Sequence changes in a minibinder modelled against a thioesterase

Target, 4-hydroxybenzoyl-CoA thioesterase from Betaproteobacteria: MTAQDHSPASGPASKSVCEAVFQPMFEHTLLVHFSHCDPAGMVFFPQYFVMLNNCVELWFTQGLHIPYAQLVAKRRVGLPTVHLVSRFVKPSYMGERITFGFAVKRLGARSIVLDVHVYGAGDLADARAIFEQTLVTTSLDTHRSIAVPEDIVAAFKRP

Starting minibinder, 65 residues: RRSEQEAFFYRDEDGTLKLRVRRAGEPASVYPAEELGPNRYRVYLTLQGSFLEAEIEFADAYLFR

Folding the sequences together gives this model.
């Protein structure tokens, strides 16, 4: 009989074999295009912010099964980023495949804090950028913060 | 002739740190910035119509590629 793991239920593995091991809940791999790059052929750093937000939309639609377009257009719920901590570790170049890996760091009453790592495809240790992104659930009708909708809360807690 | 993309920090005539971002075919955007330490900045920018506070650090491997 194997002993039971003391880890909490869902989320990145909490077993303490190697501290700082990132375990994403959702991954998306993209090809670095000419249009992402400066003249030296590397992603110019503000493009990562656009890529990041596009990947959040993909995570909601494909990973959480909450269609982002309907969340915005029909339910009138926005997810603006209010704070973003960024560390640019190593360049990414045109023609490379890079992966955005996402985990939920903290789920508040009206906010979501994401841990996001960008790495060379297939190699979590090949770090390119690291983000901590704070989203505030916002009514697009009143422009005030609202409680994180229950379906979003439930989706982040599913295995 | 292609439009070039660029992003860089600079100080204006008043000594205020700014971030300039220009995407191909678009006018430049200029954002107020503060230096937090070597290769570390705070920038007040707009992303998809919302204001946000961004902290940005560049590792040596990024800078000396």
């Amino acid at each position: 009989m194997t002993a039971q793991d003391h880890s909490p239920a869902s989320g990145p593995a909490s077993k303490s074999v190697c501290e700082a091991v990132f375990q994403p809940m959702f991954e998306h791999t993209l090809l670095v295009h000419f249009s992402h790059c400066d003249p030296a052929g590397m992603v110019f750093f503000p493009q990562y912010f656009v890529m990041l937000n596009n990947c959040v939309e993909l995570w909601f639609t494909q990973g959480l099964h909450i269609p982002y377009a309907q969340l915005v257009a029909k339910r009138r719920v926005g997810l603006p980023t209010v704070h973003l901590v960024s560390r640019f570790v190593k360049p990414s170049y045109m023609g490379e495949r890079i992966t955005f890996g996402f985990a939920v760091k903290r789920l508040g009453a009206r906010s979501i804090v994401l841990d996001v790592h960008v790495y060379g495809a297939g190699d979590l240790a090949d770090a390119r950028a690291i983000f901590e992104q704070t989203l505030v659930t916002t009514s697009l009708d009143t422009h005030r913060s609202i409680a994180v909708p229950e379906d979003i809360v439930a989706a982040f807690k599913r295995p | 002739r292609r439009s070039e993309q660029e992003a860089f920090f600079y100080r204006d005539e008043d000594g205020t740190l700014k971030l300039r971002v220009r995407r191909a075919g678009e006018p430049a955007s200029v954002y107020p910035a503060e230096e937090l330490g070597p290769n570390r900045y705070r920038v007040y920018l707009t992303l998809q119509g919302s204001f946000l506070e961004a902290e940005i650090e560049f590792a040596d491997a990024y800078l000396f590629r």

The site combines an exposed strand, target V82 to F88, with a hydrophobic patch around target F44, F45, P46 and F49, flanked by loops. The binder's fifth strand pairs with the target strand through backbone hydrogen bonds, its first two strands face the patch, and its short helix lies by target V89 to P91. Structures and outcomes alike are computed, each mutation's effect being inferred from how a prediction model scores the interface. Every step is built on and compared with the running best, initially the starting design; mutations always refer to the binder.

1. With A7G and Y62W, computed binding goes down sharply. A7, on the first strand, fits against target F44, F45 and P46, whereas glycine only grazes F44. Helical Y62 rests on target M42 and F88 to P91, but tryptophan finds no stable contact. Either loss could explain the fall, and the pair is discarded.

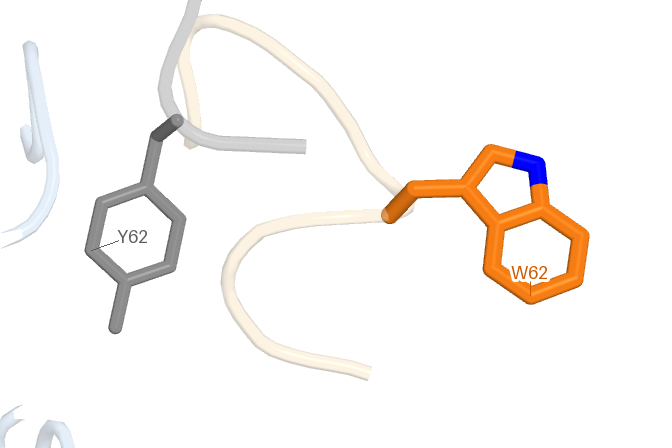
Y62W, with the old binder overlaid on the new pose and no target residue near enough to draw; close-ups show old side chains in gray, new in orange and target residues in blue. Throughout, dashed lines are the polar contacts of just the one model drawn; a bond that most other predictions lack is treated as absent in the text.

2. E4L and E57D leave the score about level and are not kept. Loop residue 4 loses its contact with target P39. On the pairing strand, the shorter aspartate gives up packing against target R87 but preserves the salt bridge to it, which may be the more useful interaction.

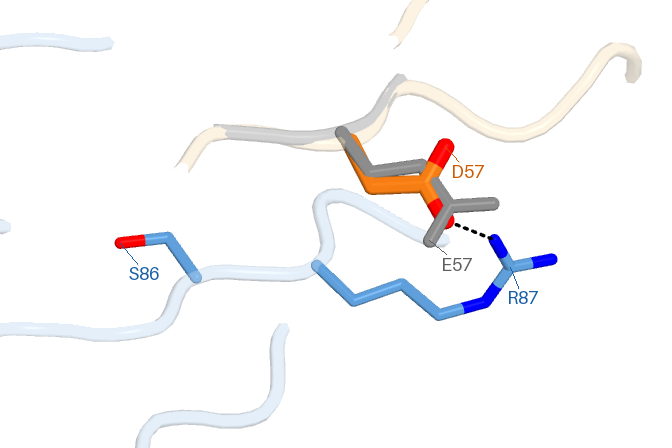
E57D beside target S86 and R87.

3. The design carrying A59Y and A61V is far inferior by the score and is dropped. Tyrosine, just beyond the pairing strand, retains alanine's contacts with target F88 and V89, while valine loses a faint touch on target V89 and P91. Binder R23 also leaves target F44 and Q47. A β-branched valine may suit the helix poorly, though its effect is not isolated.

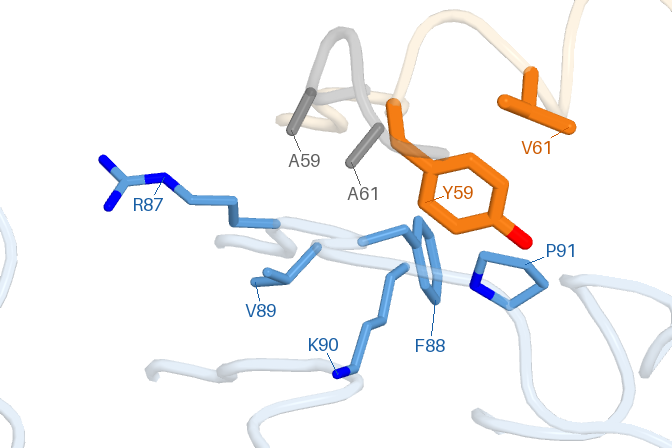
A59Y and A61V with target R87 to P91.

4. E53R with F58L makes little difference to computed binding, so the starting design stays. Arginine keeps the backbone bonds to target V82 and L84 and adds a hydrogen bond to H83. Leucine covers target F45 and F88 as phenylalanine does, suggesting that position 58 need not be aromatic.

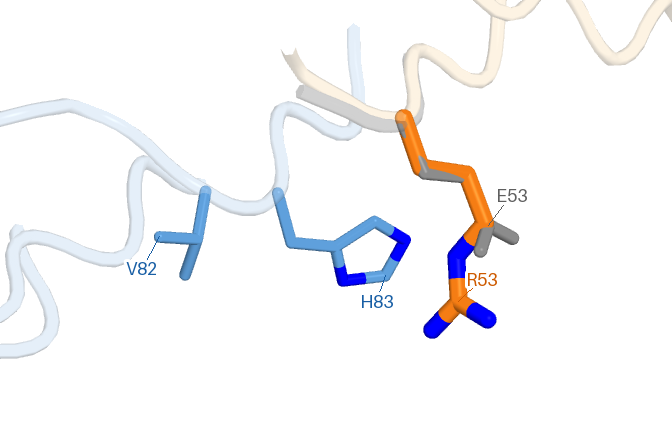
E53R next to target V82 and H83.

5. Q5F and P38E give what is expected to be a much weaker binder, and both are rejected. The loop glutamine hydrogen-bonds to the backbone of target S35 and C37; phenylalanine cannot, and simply lies against target P39 and F44. Position 38 has no stable target contact either way, so an effect there would probably be indirect.

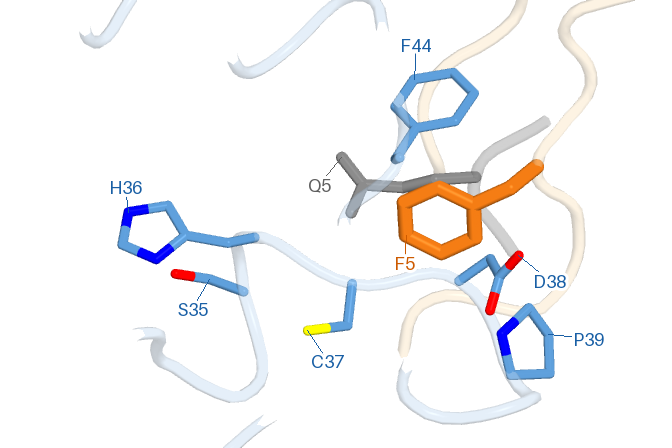
Q5F alongside target S35 to P39 and F44.

6. After A7F and E57F, computed binding drops steeply, and neither is retained. F7 only brushes target F44, and binder Q5 loses its bonds to target S35 and C37, as though the ring were too large for alanine's place. F57 still lies on target R87 but has no charge for a salt bridge.

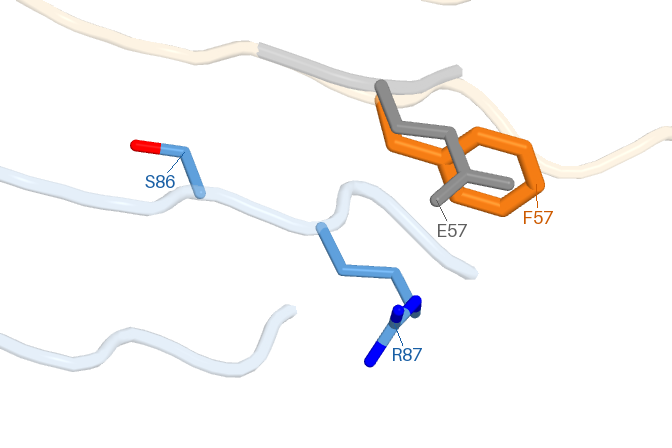
E57F with target S86 and R87.

7. V21S with E57M is markedly inferior by the score and is set aside. On the second strand, a small polar serine all but loses valine's packing on target P46. Methionine preserves the strand pairing but not the salt bridge to target R87. Lost hydrophobic contact and lost charge are both plausible causes.

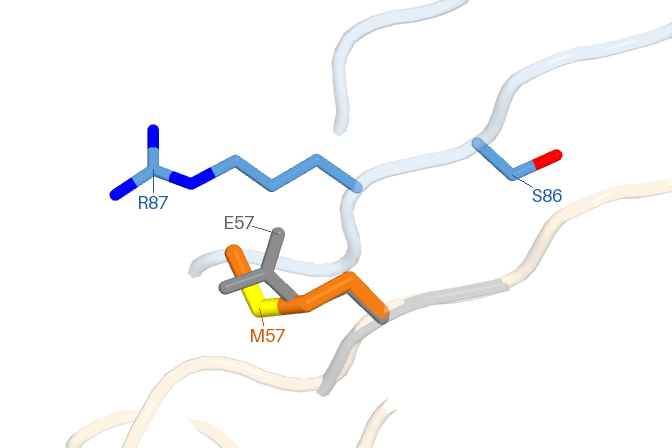
E57M near target S86 and R87.

8. F9W and E53Y send computed binding far down and are not adopted. Tryptophan on the first strand scarcely reaches target F45, where phenylalanine sits closely. Y53 keeps the backbone bond to target L84 but loses the one to V82, along with packing on H83. The larger rings seem to unsettle both patch and strand.

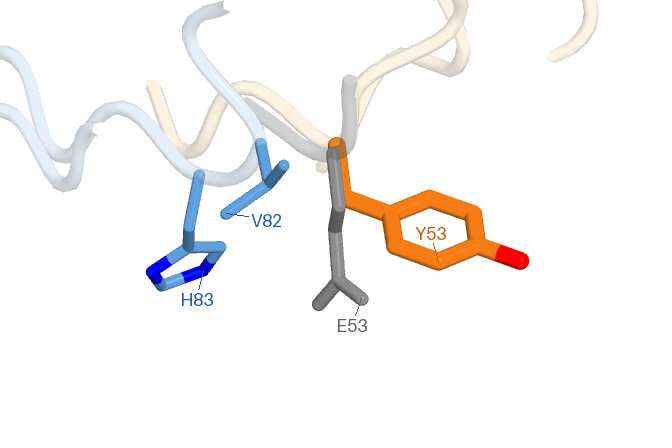
E53Y by target V82 and H83.

9. Q5P and L52A are expected to bind about as well as the running best, which stays. Proline touches target F44 without bonding to S35 or C37, so losing those bonds cannot by itself readily explain step 5. Alanine, at the start of the pairing strand, still reaches target T81 and V82.

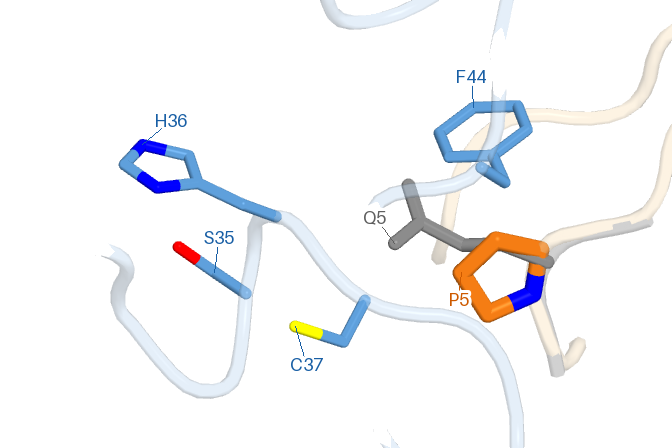
Q5P with target S35, H36, C37 and F44.

10. A much weaker binder is predicted for A7F with F51T, which is discarded. Here F7 does contact target F44, F45 and P46, yet binder Q5 again loses its hydrogen bonds and binder L19 leaves target F45. The ring may be displacing its neighbours. Position 51, on the pairing strand, hardly meets the target in either form.

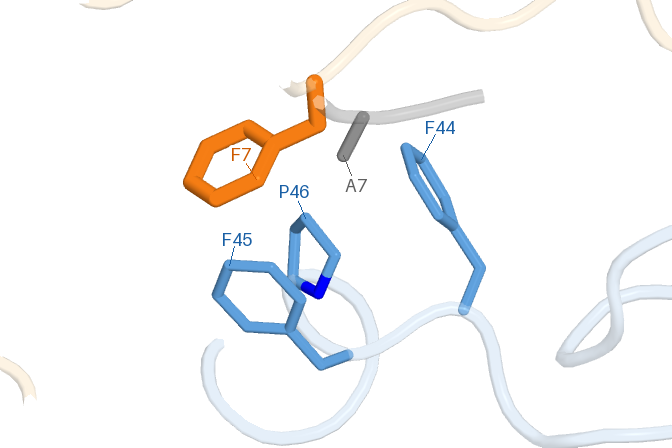
A7F against target F44, F45 and P46.

11. With Q5E and R40V, computed binding goes down, and the starting design stands. Glutamate cannot donate hydrogen bonds as glutamine does, and only skims target S35, C37 to P39 and F44; repulsion from target D38 may contribute. Position 40, on the fourth strand, stays clear of the target.

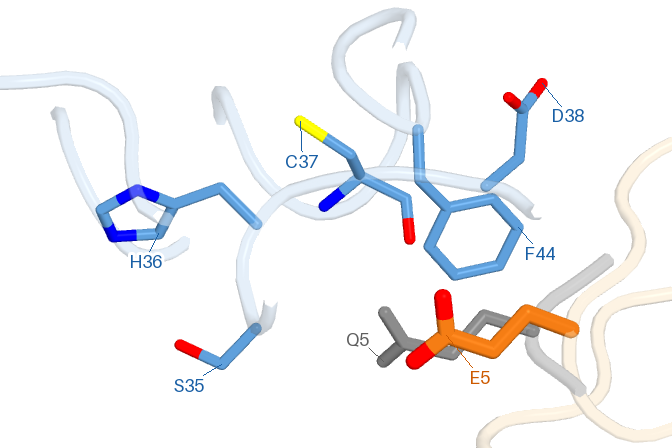
Q5E near target S35 to D38 and F44.

12. R23F with A59S is superior by the score and becomes the running best. The loop arginine touches target F44 and bonds to Q47; phenylalanine spreads across F44, P46, Q47 and V50, a largely nonpolar surface suited to a ring. Serine adds hydrogen bonds to the backbone of target F88 and V89, and binder R65 gains a salt bridge to target D38. The mutations' separate shares are unknown.

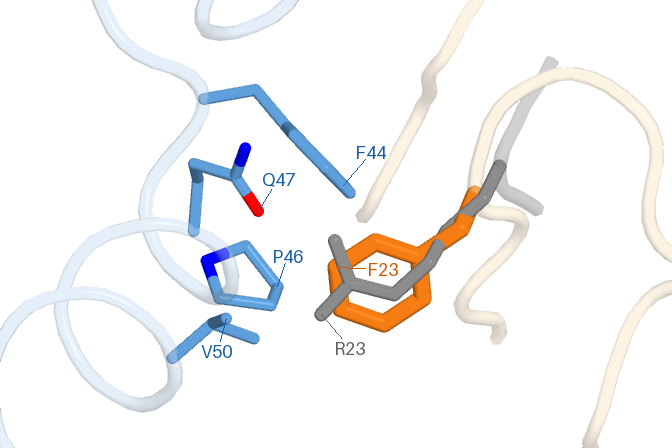
R23F with target F44, P46, Q47 and V50.

13. L52N and A61L lower computed binding greatly and are rejected. Leucine 52 covers target T81, V82 and L84, while polar asparagine barely reaches T81, and binder E53 loses its backbone bond to target V82. This end of the strand pairing appears to loosen, although L61 gains contact with target K90.

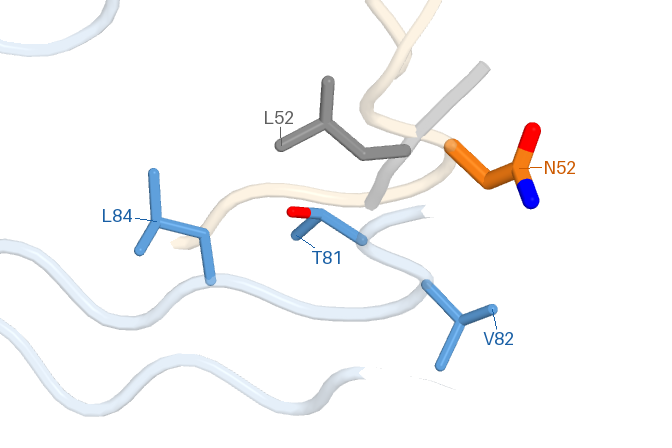
L52N beside target T81, V82 and L84.

14. The V21F and F23V variant is far inferior by the score, so F23 and V21 remain. F21 touches only what valine already does, target F44 and P46, while V23 has no lasting target contact. Moving the ring apparently fails to replace its reach to target Q47 and V50.

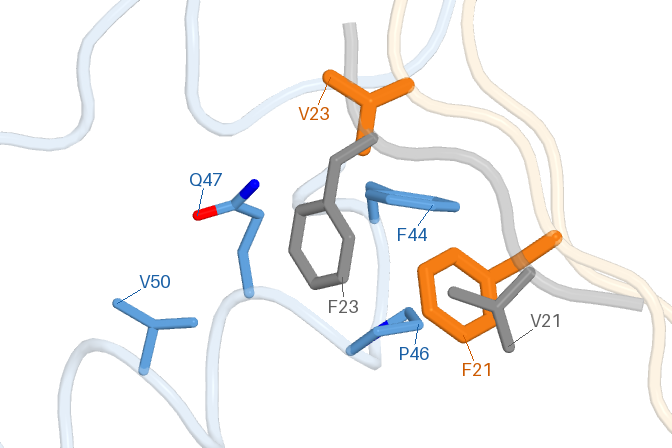
V21F and F23V with target F44, P46, Q47 and V50.

15. A7G with Y62N is expected to be a weaker binder and is not kept. Glycine again retains only a trace of contact with target F44, and asparagine abandons tyrosine's place on target F88, K90 and P91. As in step 1, the two positions change together, so their costs cannot be separated.

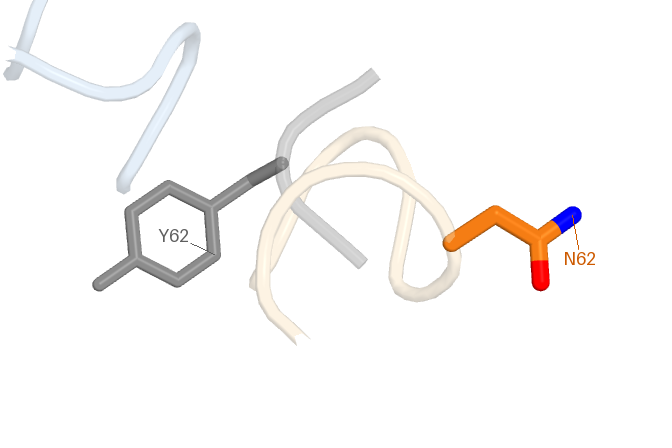
Y62N, with the old binder overlaid on the new pose and no target residue close enough to draw.

16. With Q5N and A61E, computed binding goes up, and both are carried forward. Asparagine preserves the bonds to target S35 and C37 and the contact with F44, using a shorter, less flexible side chain. Glutamate lies against target K90, where opposite charges may help, although no salt bridge is modelled. Binder R65 loses its bridge to target D38.

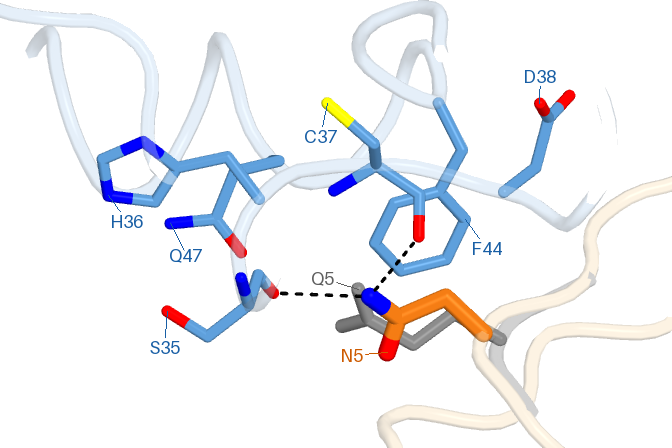
Q5N with target S35 to D38, F44 and Q47.

17. S59H and E61A score about the same as the running best, which is retained. Histidine trades serine's extra hydrogen bonds for packing on target F88, while alanine largely withdraws from target K90. Either the changes offset each other or neither S59 nor E61 is essential.

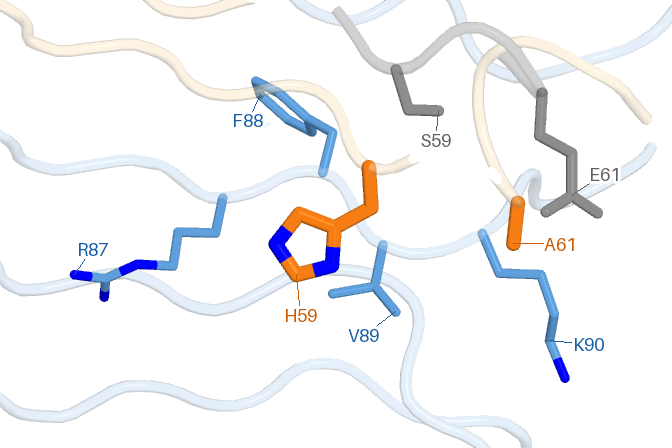
S59H and E61A beside target R87 to K90.

18. T16R with A54V leaves computed binding essentially unchanged and is not adopted. Position 16, on the second strand, has no stable target contact. Valine on the pairing strand adds packing against target F49 and L84, but binder L52 leaves L84 and binder E55 packs less on H83, perhaps cancelling the gain.

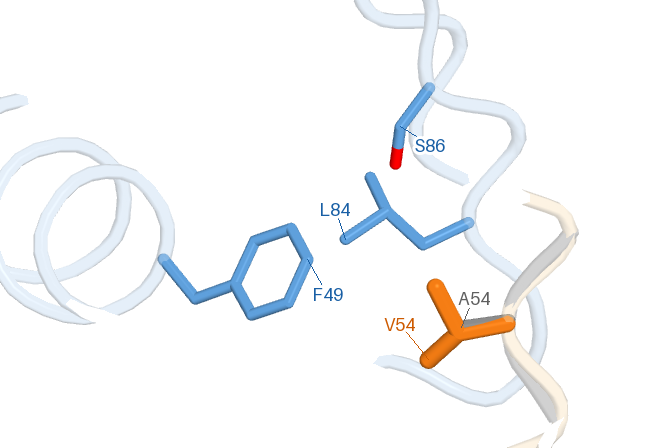
A54V with target F49, L84 and S86.

The best design overall comes from step 16 and carries Q5N, R23F, A59S and A61E. Its interface is confidently predicted, and it is far superior to the start by the score.

Final sequence: RRSENEAFFYRDEDGTLKLRVRFAGEPASVYPAEELGPNRYRVYLTLQGSFLEAEIEFSDEYLFR

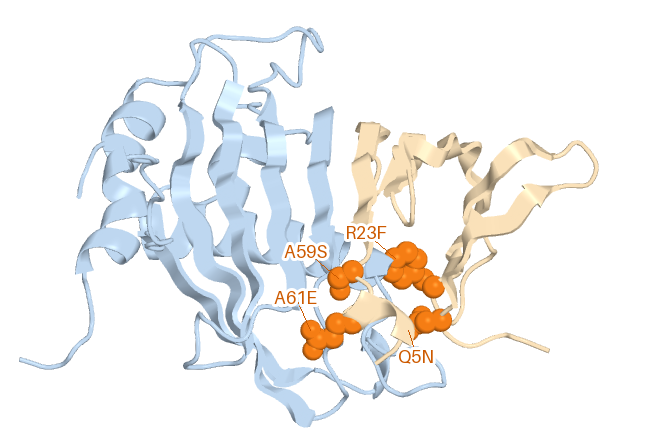
The whole final complex, with the target pale blue, the binder pale orange and side chains that differ from the start as orange spheres.

Because mutations come in pairs, preferences at single positions remain inferences. The predictions favor an intact backbone pairing of binder residues 53 to 59 with target V82 to F88. Along and beside it, they favor a nonpolar residue at binder 52, a hydrophobic one at 58, an acid at 57 facing target R87, and tyrosine at 62 against target F88 to P91. Over the target's F44 to V50 patch, they favor closely fitted nonpolar side chains: binder A7, F9, V21 and the broad ring of F23. At the edges, the best design uses binder N5 and S59 to bond to target backbone and E61 to meet target K90, though all three can be replaced in designs that score level with their parents.

The predictions disfavor designs with glycine or phenylalanine at binder 7, phenylalanine or glutamate at 5, tryptophan at 9, serine at 21, valine at 23, asparagine at 52, tyrosine at 53, uncharged residues at 57, valine or leucine at 61, and tryptophan or asparagine at 62. Added bulk seems useful only where it covers more of the target without displacing neighbouring contacts.